# Mutating a minibinder against autophagy-related protein 8

Target, autophagy-related protein 8: MSSFKSEYPFEKRKAESERICSQFENRVPVICERAEKSDIPEVDRRKYLVPADLTVGQFVYVIRRRIKLPAEKAIFIFVNDTLPPTAALMFAVYQEHKDKDGFLYVKYSGENTFGSEENQ

Starting binder: EEEEEEEEEEEGGPLFVITFKDKDGDEIDVIGPKEPKDPKEARKELKEEARKTAKEFLKFFAENGKEVEPRKIILLR

Co-folded model of the target and the binder:
């Protein structure tokens, strides 16, 4: 599933997220990876420590800059196969969707229809 | 030490990104929010906050046995 999950055992991932959250209560640990079927650029940066009051839209802006996506290209982020609202706080998304290991897993794609086979 | 470039105003205010790189080559981006208290001083306040945040996370990583180096601080607008 997630490359990060396949590279690190659960206990190590959970210990890391717990250390982050215990020391930085206003931060959200995020793993952001490219969706497998997207053709937009992939970067080797996947771990982000974001402020809890950052909006989803602000996070997308940071991702665009980090992957150097041209301004005319679309990018969408997905959490549990749904598009979170751009005005939502990352803390709210985290509380609703965080993994058992304490990280929030986010995928990015150039397509608005993550996993949509019905649009074929 | 490379500084930002592109400046795009967003209603939420400026952001900074601090990139840490461990000896294995893995990168960790720490994003720092801040609405500046004084818009005239926004970039200066953002730089000061970014440096304070970098020191704080360097200490955190060292305490948790992770050897990292700050590689880059990027100021986004």
């Amino acid at each position: 599933m997630s490359s990060f999950k396949s590279e690190y055992p659960f206990e190590k991932r959970k210990a890391e997220s717990e250390r982050i959250c215990s020391q930085f209560e206003n931060r959200v640990p995020v793993i952001c990876e490219r969706a497998e079927k997207s053709d937009i650029p992939e970067v080797d940066r996947r771990k982000y420590l974001v402020p809890a009051d950052l909006t989803v839209g602000q996070f997308v802006y940071v991702i665009r800059r980090r992957i150097k996506l041209p301004a005319e290209k679309a990018i969408f982020i997905f959490v549990n196969d749904t598009l979170p609202p751009t005005a939502a706080l990352m803390f709210a998304v985290y509380q609703e969707h965080k993994d058992k290991d304490g990280f929030l897993y986010v995928k990015y794609s150039g397509e608005n229809t993550f996993g949509s086979e019905e649009n074929q | 030490e490379e500084e930002e470039e592109e400046e795009e105003e967003e209603e939420g205010g400026p952001l900074f990104v601090i990139t840490f790189k461990d000896k294995d080559g893995d990168e960790i981006d720490v994003i720092g929010p801040k609405e500046p208290k004084d818009p005239k001083e926004a970039r200066k306040e953002l730089k000061e906050e970014a440096r304070k945040t970098a020191k704080e996370f360097l200490k955190f990583f060292a305490e948790n046995g992770k050897e990292v180096e700050p590689r880059k601080i990027i100021l986004l607008r």

All structures and outcomes here are computed predictions, and none comes from an experiment.

## Helix 2 and the paired strand

The first mutant combines F60E and N64S in binder helix 2. F60 lies against target R19, I20, Q23 and F24, while N64 touches R19 and hydrogen-bonds to it. The computed result is weaker binding, so the starting design remains the baseline. E60 reaches only target F24, and S64 touches R19 without the hydrogen bond. A carboxylate is probably poor cover for this partly nonpolar patch, though either mutation could be responsible.

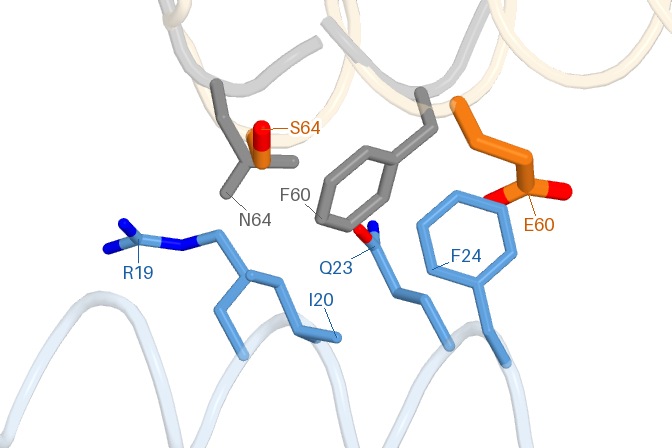
F60E and N64S by target R19, I20, Q23 and F24, with old side chains gray, new ones orange and target residues blue. Here and below, any dashes link polar atoms that lie close in one sampled model; the text goes by what most predictions agree on, which may be fewer bonds.

E27W, in binder strand 2, replaces a glutamate that forms a salt bridge with target R45 but sits near the negative charge of target D44. If we introduce it, predicted binding stays about the same, and the baseline is unchanged. W27 rests on both residues and hydrogen-bonds to D44. Elsewhere, binder T19 loses its hydrogen bond to target R66, and binder D29 its salt bridge to R45. The new packing may simply offset the lost polar interactions.

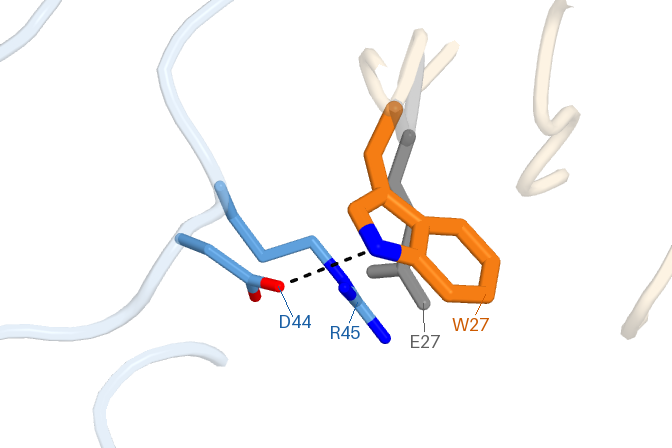
E27W beside target D44 and R45.

I31A shortens a strand 2 side chain that contacts target V50, P51, F59 and V62. Carrying it, the modelled complex appears more stable, and this mutant becomes the baseline. A31 keeps the backbone hydrogen bonds to target R27 and L49 but packs only against V50. Binder G12 gains a backbone hydrogen bond to target Q58, and binder D26 takes over E27's salt bridge to target R45. Reduced packing does not explain a gain; perhaps isoleucine, branched close to the backbone, fits this pocket awkwardly.

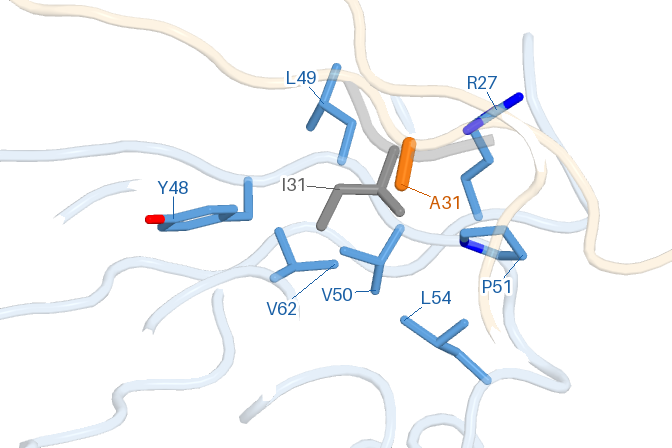
I31A among target R27, L49, V50, P51 and V62.

## Helix 1 and the length of strand 2

E7L, in binder helix 1, replaces a glutamate that lies against target R65 and pairs with its charge. The predicted consequence for complex formation is a large loss, so E7 stays. The mutant cannot be placed on the target with confidence, leaving no contacts to interpret. Leucine's inability to form the salt bridge is one possible cause.

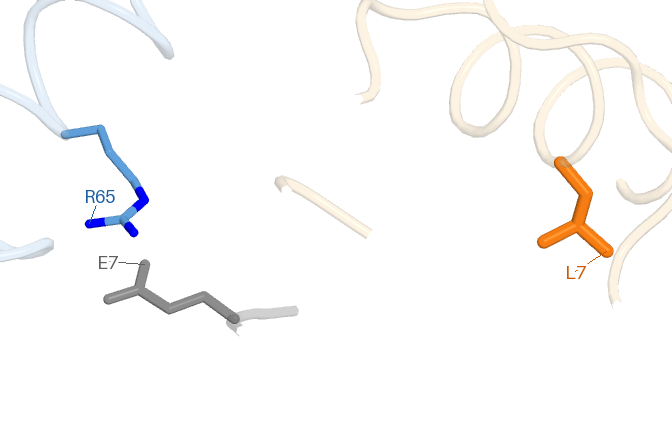
E7L near target R65, with the mutant laid onto the earlier design's pose.

P33K changes a strand 2 proline that only grazes target P51. The bottom line is improved predicted binding, and K33 joins the baseline. The lysine lies along target D53, forming a salt bridge with its side chain and a hydrogen bond to its backbone. Nearby, binder L15 and V17 gain contacts on the target helix bearing Q58, Y61 and V62, while binder G12 and P14 lose some. Reaching a previously unused negative charge is the likely benefit.

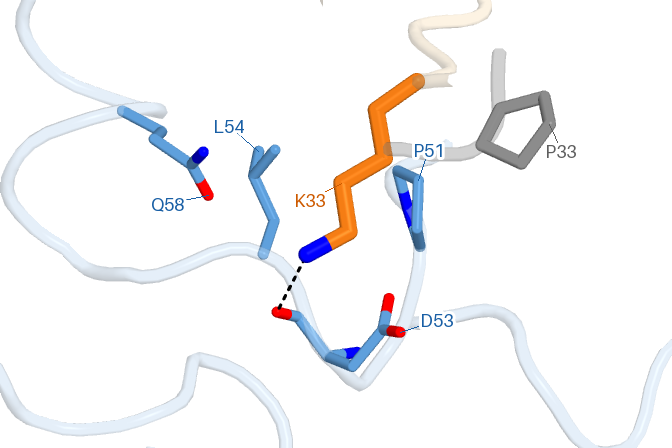
P33K with target P51, D53, L54 and Q58.

E27W returns, now together with A31L. In the baseline, E27 touches target R45, and the A31 side chain meets only target V50. With both mutations, predicted binding improves, and both are carried forward. W27 again contacts target D44 and R45, while L31 extends to target F59 and V62 without pressing on P51 as isoleucine does. Leucine branches farther from the backbone and may fill the pocket more comfortably. E27W alone is neutral on an earlier baseline, which points toward L31, but neither mutation is tested alone on this one.

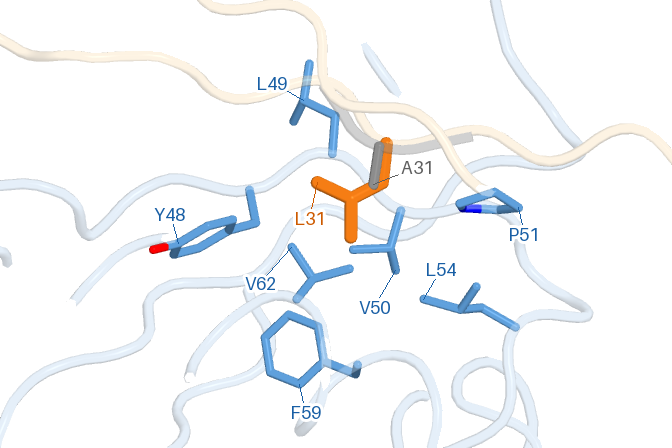
A31L among target V50, P51, L54, F59 and V62.

## The sheet and its neighbours

E6Q in binder helix 1 is paired with V30A in strand 2. E6 has no consistent contact with the target, whereas V30 leans on target L49. Computed binding is far weaker, and neither mutation is kept. The binder shifts on the target, neither new residue makes a lasting contact, and binder N64 leaves target R19. Losing the valine's hold on L49 seems the likelier cause, although E6Q cannot be excluded.

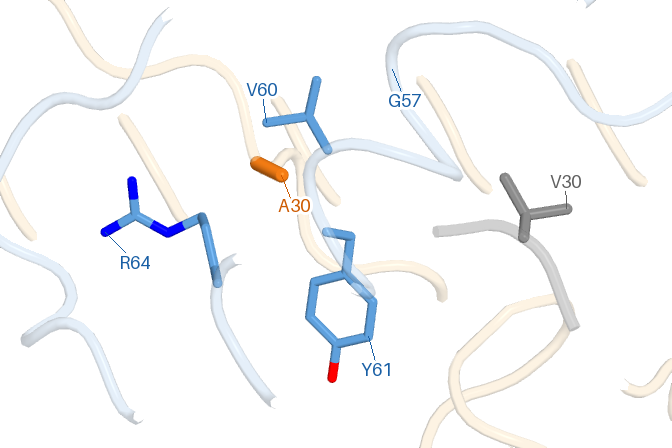
V30A with the old binder laid onto the new pose, showing target G57, V60, Y61 and R64.

I74N puts a polar side chain in binder strand 3, where isoleucine just brushes target R66. If we introduce it, we expect steady binding, and the baseline retains I74. N74 hydrogen-bonds to R66, and binder D26 gains contact with target Y8. A hydrogen bond near the surface may add little because it replaces bonds to water.

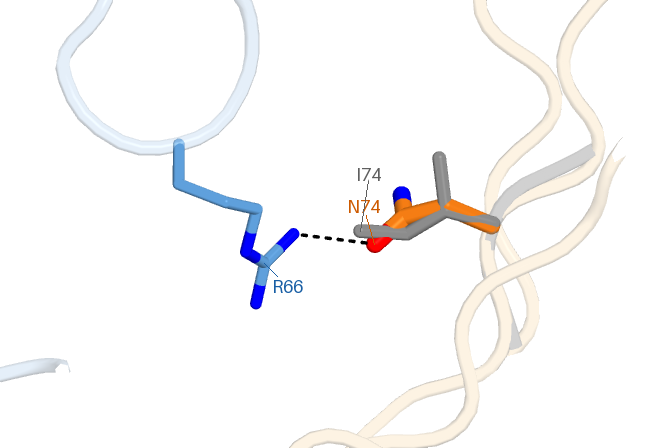
I74N next to target R66.

V30Y enlarges the strand 2 residue that rests on target L49. Carrying it, the modelled complex appears much less stable than the baseline, so V30 stays. Y30 touches target F24, R27 and L49 and hydrogen-bonds to R27, while binder F57 loses its contact with R27. The tyrosine probably intrudes on a surface that F57 already covers, so its added contacts may reflect crowding.

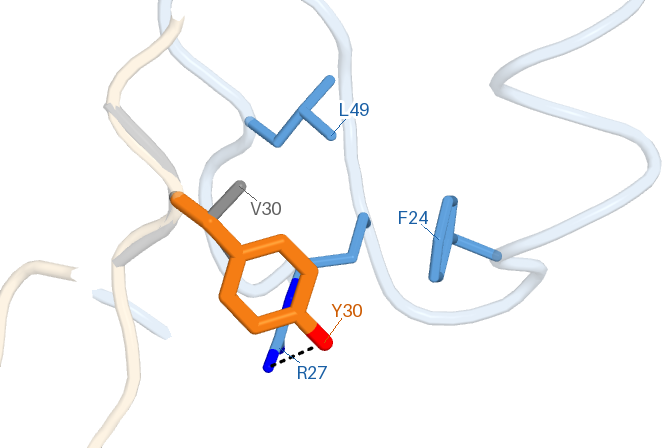
V30Y against target F24, R27 and L49.

G32Y adds a ring to a strand 2 position that has only marginal contact with target R27 and P51. The predicted effect on complex formation is a large loss, and the glycine is retained. Y32 engages those residues no more than glycine does, so the contacts do not explain the result. The strand may need glycine's small size or backbone freedom here.

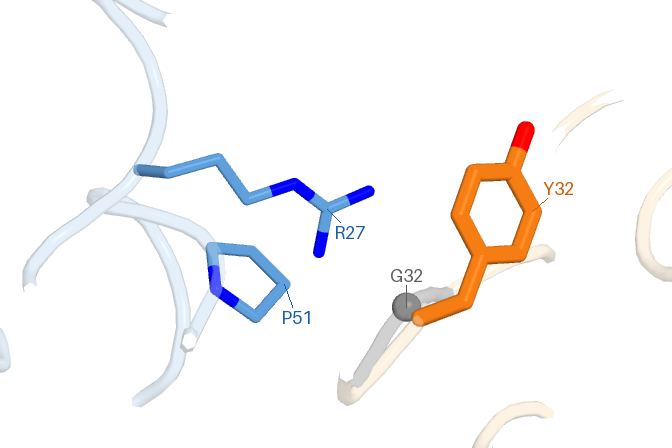
G32Y near target R27 and P51.

L31V and G32N alter adjacent binder residues: the leucine seated against target V50, F59 and V62, and the glycine skimming target R27 and P51. The net prediction is poorer binding, and the baseline stands. V31 trades target F59 for P51, N32 hydrogen-bonds to target R27, and binder L15 loses target Y61. Valine shares isoleucine's branching and its P51 contact, so it may fit just as awkwardly, but replacing the glycine could equally account for the loss.

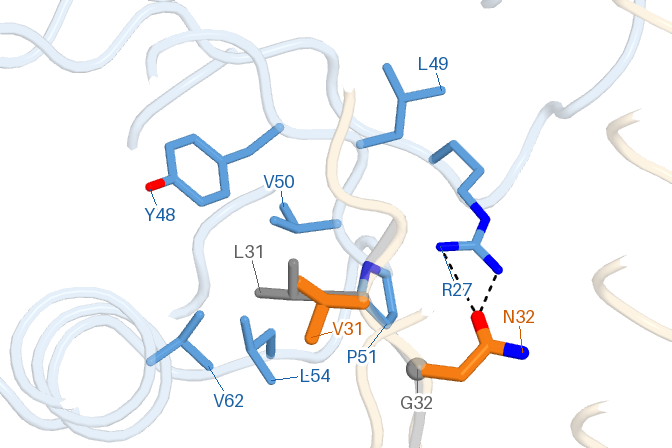
L31V and G32N with target R27, L49, V50, P51 and V62.

## The hydrophobic patches and their charged rim

D29L in strand 2 is combined with F60W in helix 2. D29 touches target Y48, forms a salt bridge with R66 and pairs its backbone with K47 and L49; F60 covers target R19, I20, Q23 and F24. With these mutations, predicted binding weakens sharply, and both are dropped. No reliable arrangement of the complex emerges. Removing the charge beside target R66 and enlarging the ring could each contribute.

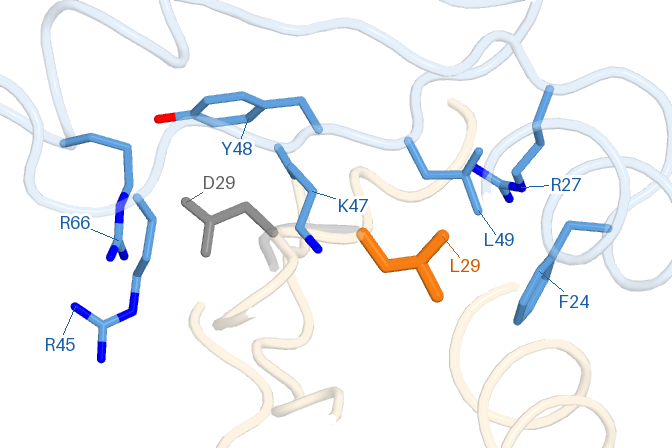
D29L with target R45, K47, Y48, L49 and R66.

D24A and L31G both trim binder side chains. D24, in a loop, scarcely reaches target Y8, while L31 occupies the pocket of target V50, F59 and V62. The computation gives far weaker binding, so the baseline keeps both residues. A24 remains at the fringe of Y8, and G31 preserves the backbone hydrogen bonds but loses all the packing. An empty pocket and a more flexible strand are plausible causes, though the share due to D24A is unknown.

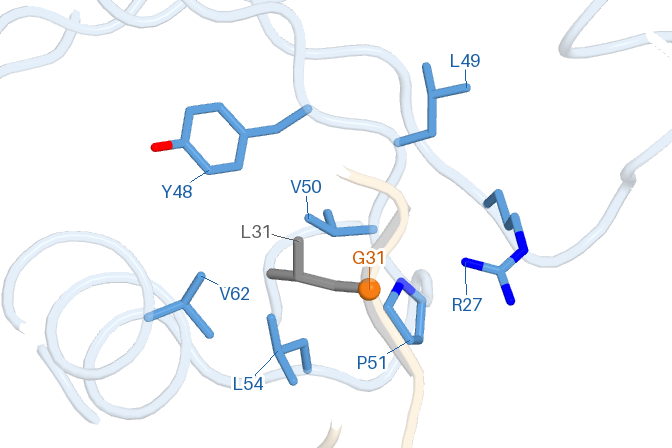
L31G among target R27, L49, V50, P51 and V62.

G32I comes with F60N, changing the glycine at the edge of target R27 and P51 and the ring on target R19, I20, Q23 and F24. If we introduce the pair, we see much looser predicted binding, and neither is adopted. I32 still hardly meets the target, and N60 touches only Q23. The binder shifts, with its D22 and D26 pairing with target K47 and its L15 leaving target Q58 and Y61. Lost nonpolar cover at position 60 and added bulk at 32 may both matter.

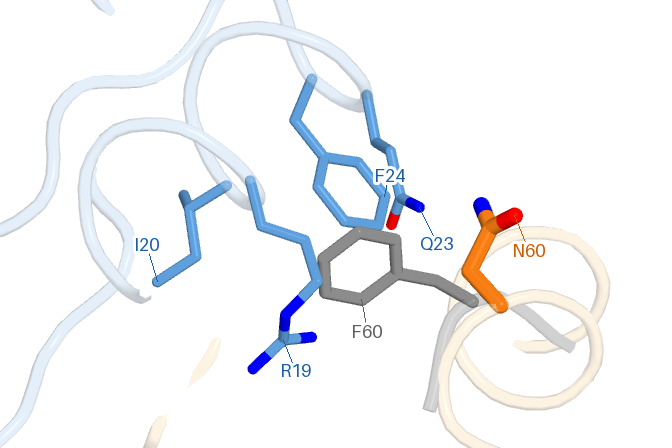
F60N by target R19, I20, Q23 and F24.

V17P falls in binder strand 1, where valine makes only glancing contact with target V62 and R66. Carrying it, the complex is predicted to be far less stable, and V17 stays. The mutant has no dependable placement on the target. Proline lacks a backbone NH and restricts backbone angles, so it probably disturbs the binder's own sheet.

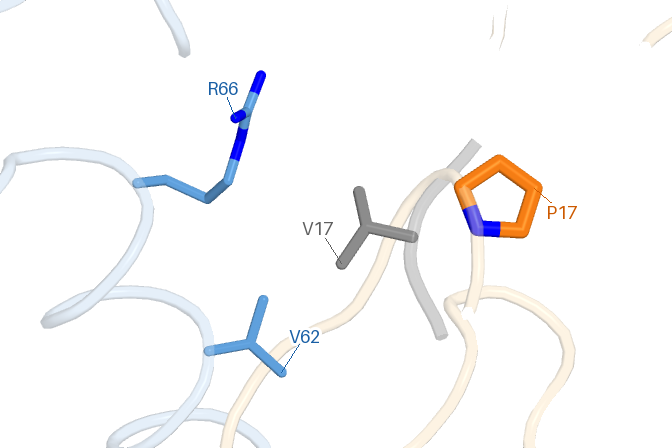
V17P near target V62 and R66, with the mutant laid onto the earlier design's pose.

G12L and D29E change a loop glycine that grazes target Y61 and the strand 2 aspartate that contacts target Y48 and R66. The predicted consequence for complex formation is a gain, and both enter the baseline. L12 makes no consistent contact. E29 keeps the aspartate's interactions, including the backbone pairing, and adds packing and a salt bridge with target R45. Binder R77 gains a backbone hydrogen bond to target Y61, while binder T19 loses its bond to target R66. The longer acid plausibly spans the arginines better, but its effect is not separated from that of G12L.

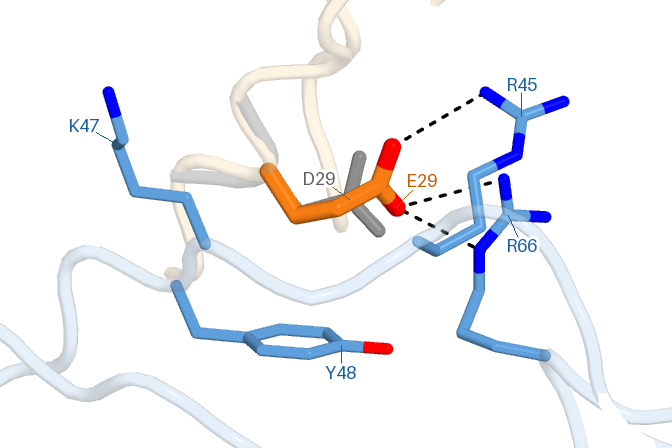
D29E among target R45, K47, Y48 and R66.

F60W, this time alone, enlarges the binder ring lying on target R19, I20, Q23 and F24. The bottom line is poorer predicted binding, so F60 remains. W60 touches the same residues, but binder N64 loses target R19 and binder L15 loses target Q58. The larger ring may nudge the binder out of position without reaching anything new.

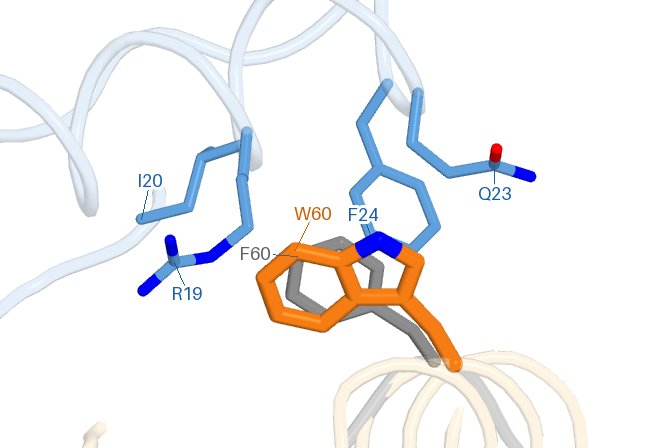
F60W against target R19, I20, Q23 and F24.

## The whole interface

The best design carries G12L, E27W, D29E, I31L and P33K. It is predicted to bind far better than the starting design, and its interface is modelled with confidence.

Final binder: EEEEEEEEEEELGPLFVITFKDKDGDWIEVLGKKEPKDPKEARKELKEEARKTAKEFLKFFAENGKEVEPRKIILLR

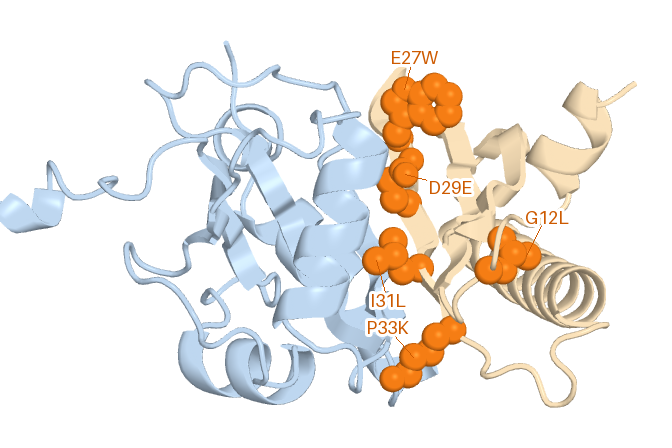
The final complex, with the target pale blue, the binder pale orange and side chains that differ from the start as orange spheres.

The predictions favor a binder strand that pairs its backbone with target K47 and L49 through positions 29 and 31. Along it, they favor an acid at 29, where glutamate reaches target R45 and R66, a compact valine at 30 against target L49, glycine at 32, and lysine at 33 facing target D53. At 31, alanine outperforms isoleucine, and the best design has leucine against target V50, F59 and V62. L31 arrives with W27, and E29 with L12, so their individual value is less certain than that of K33.

Beyond the strand, the favored design rests F57 and F60 around target F24, with phenylalanine preferred to tryptophan at 60, and keeps glutamate at binder position 7. The predictions argue against tyrosine at 30, bulk at 32 and proline at 17. On the weaker evidence of double mutants, they also discourage polar residues at 60, leucine at 29, alanine at 30, and valine or glycine at 31.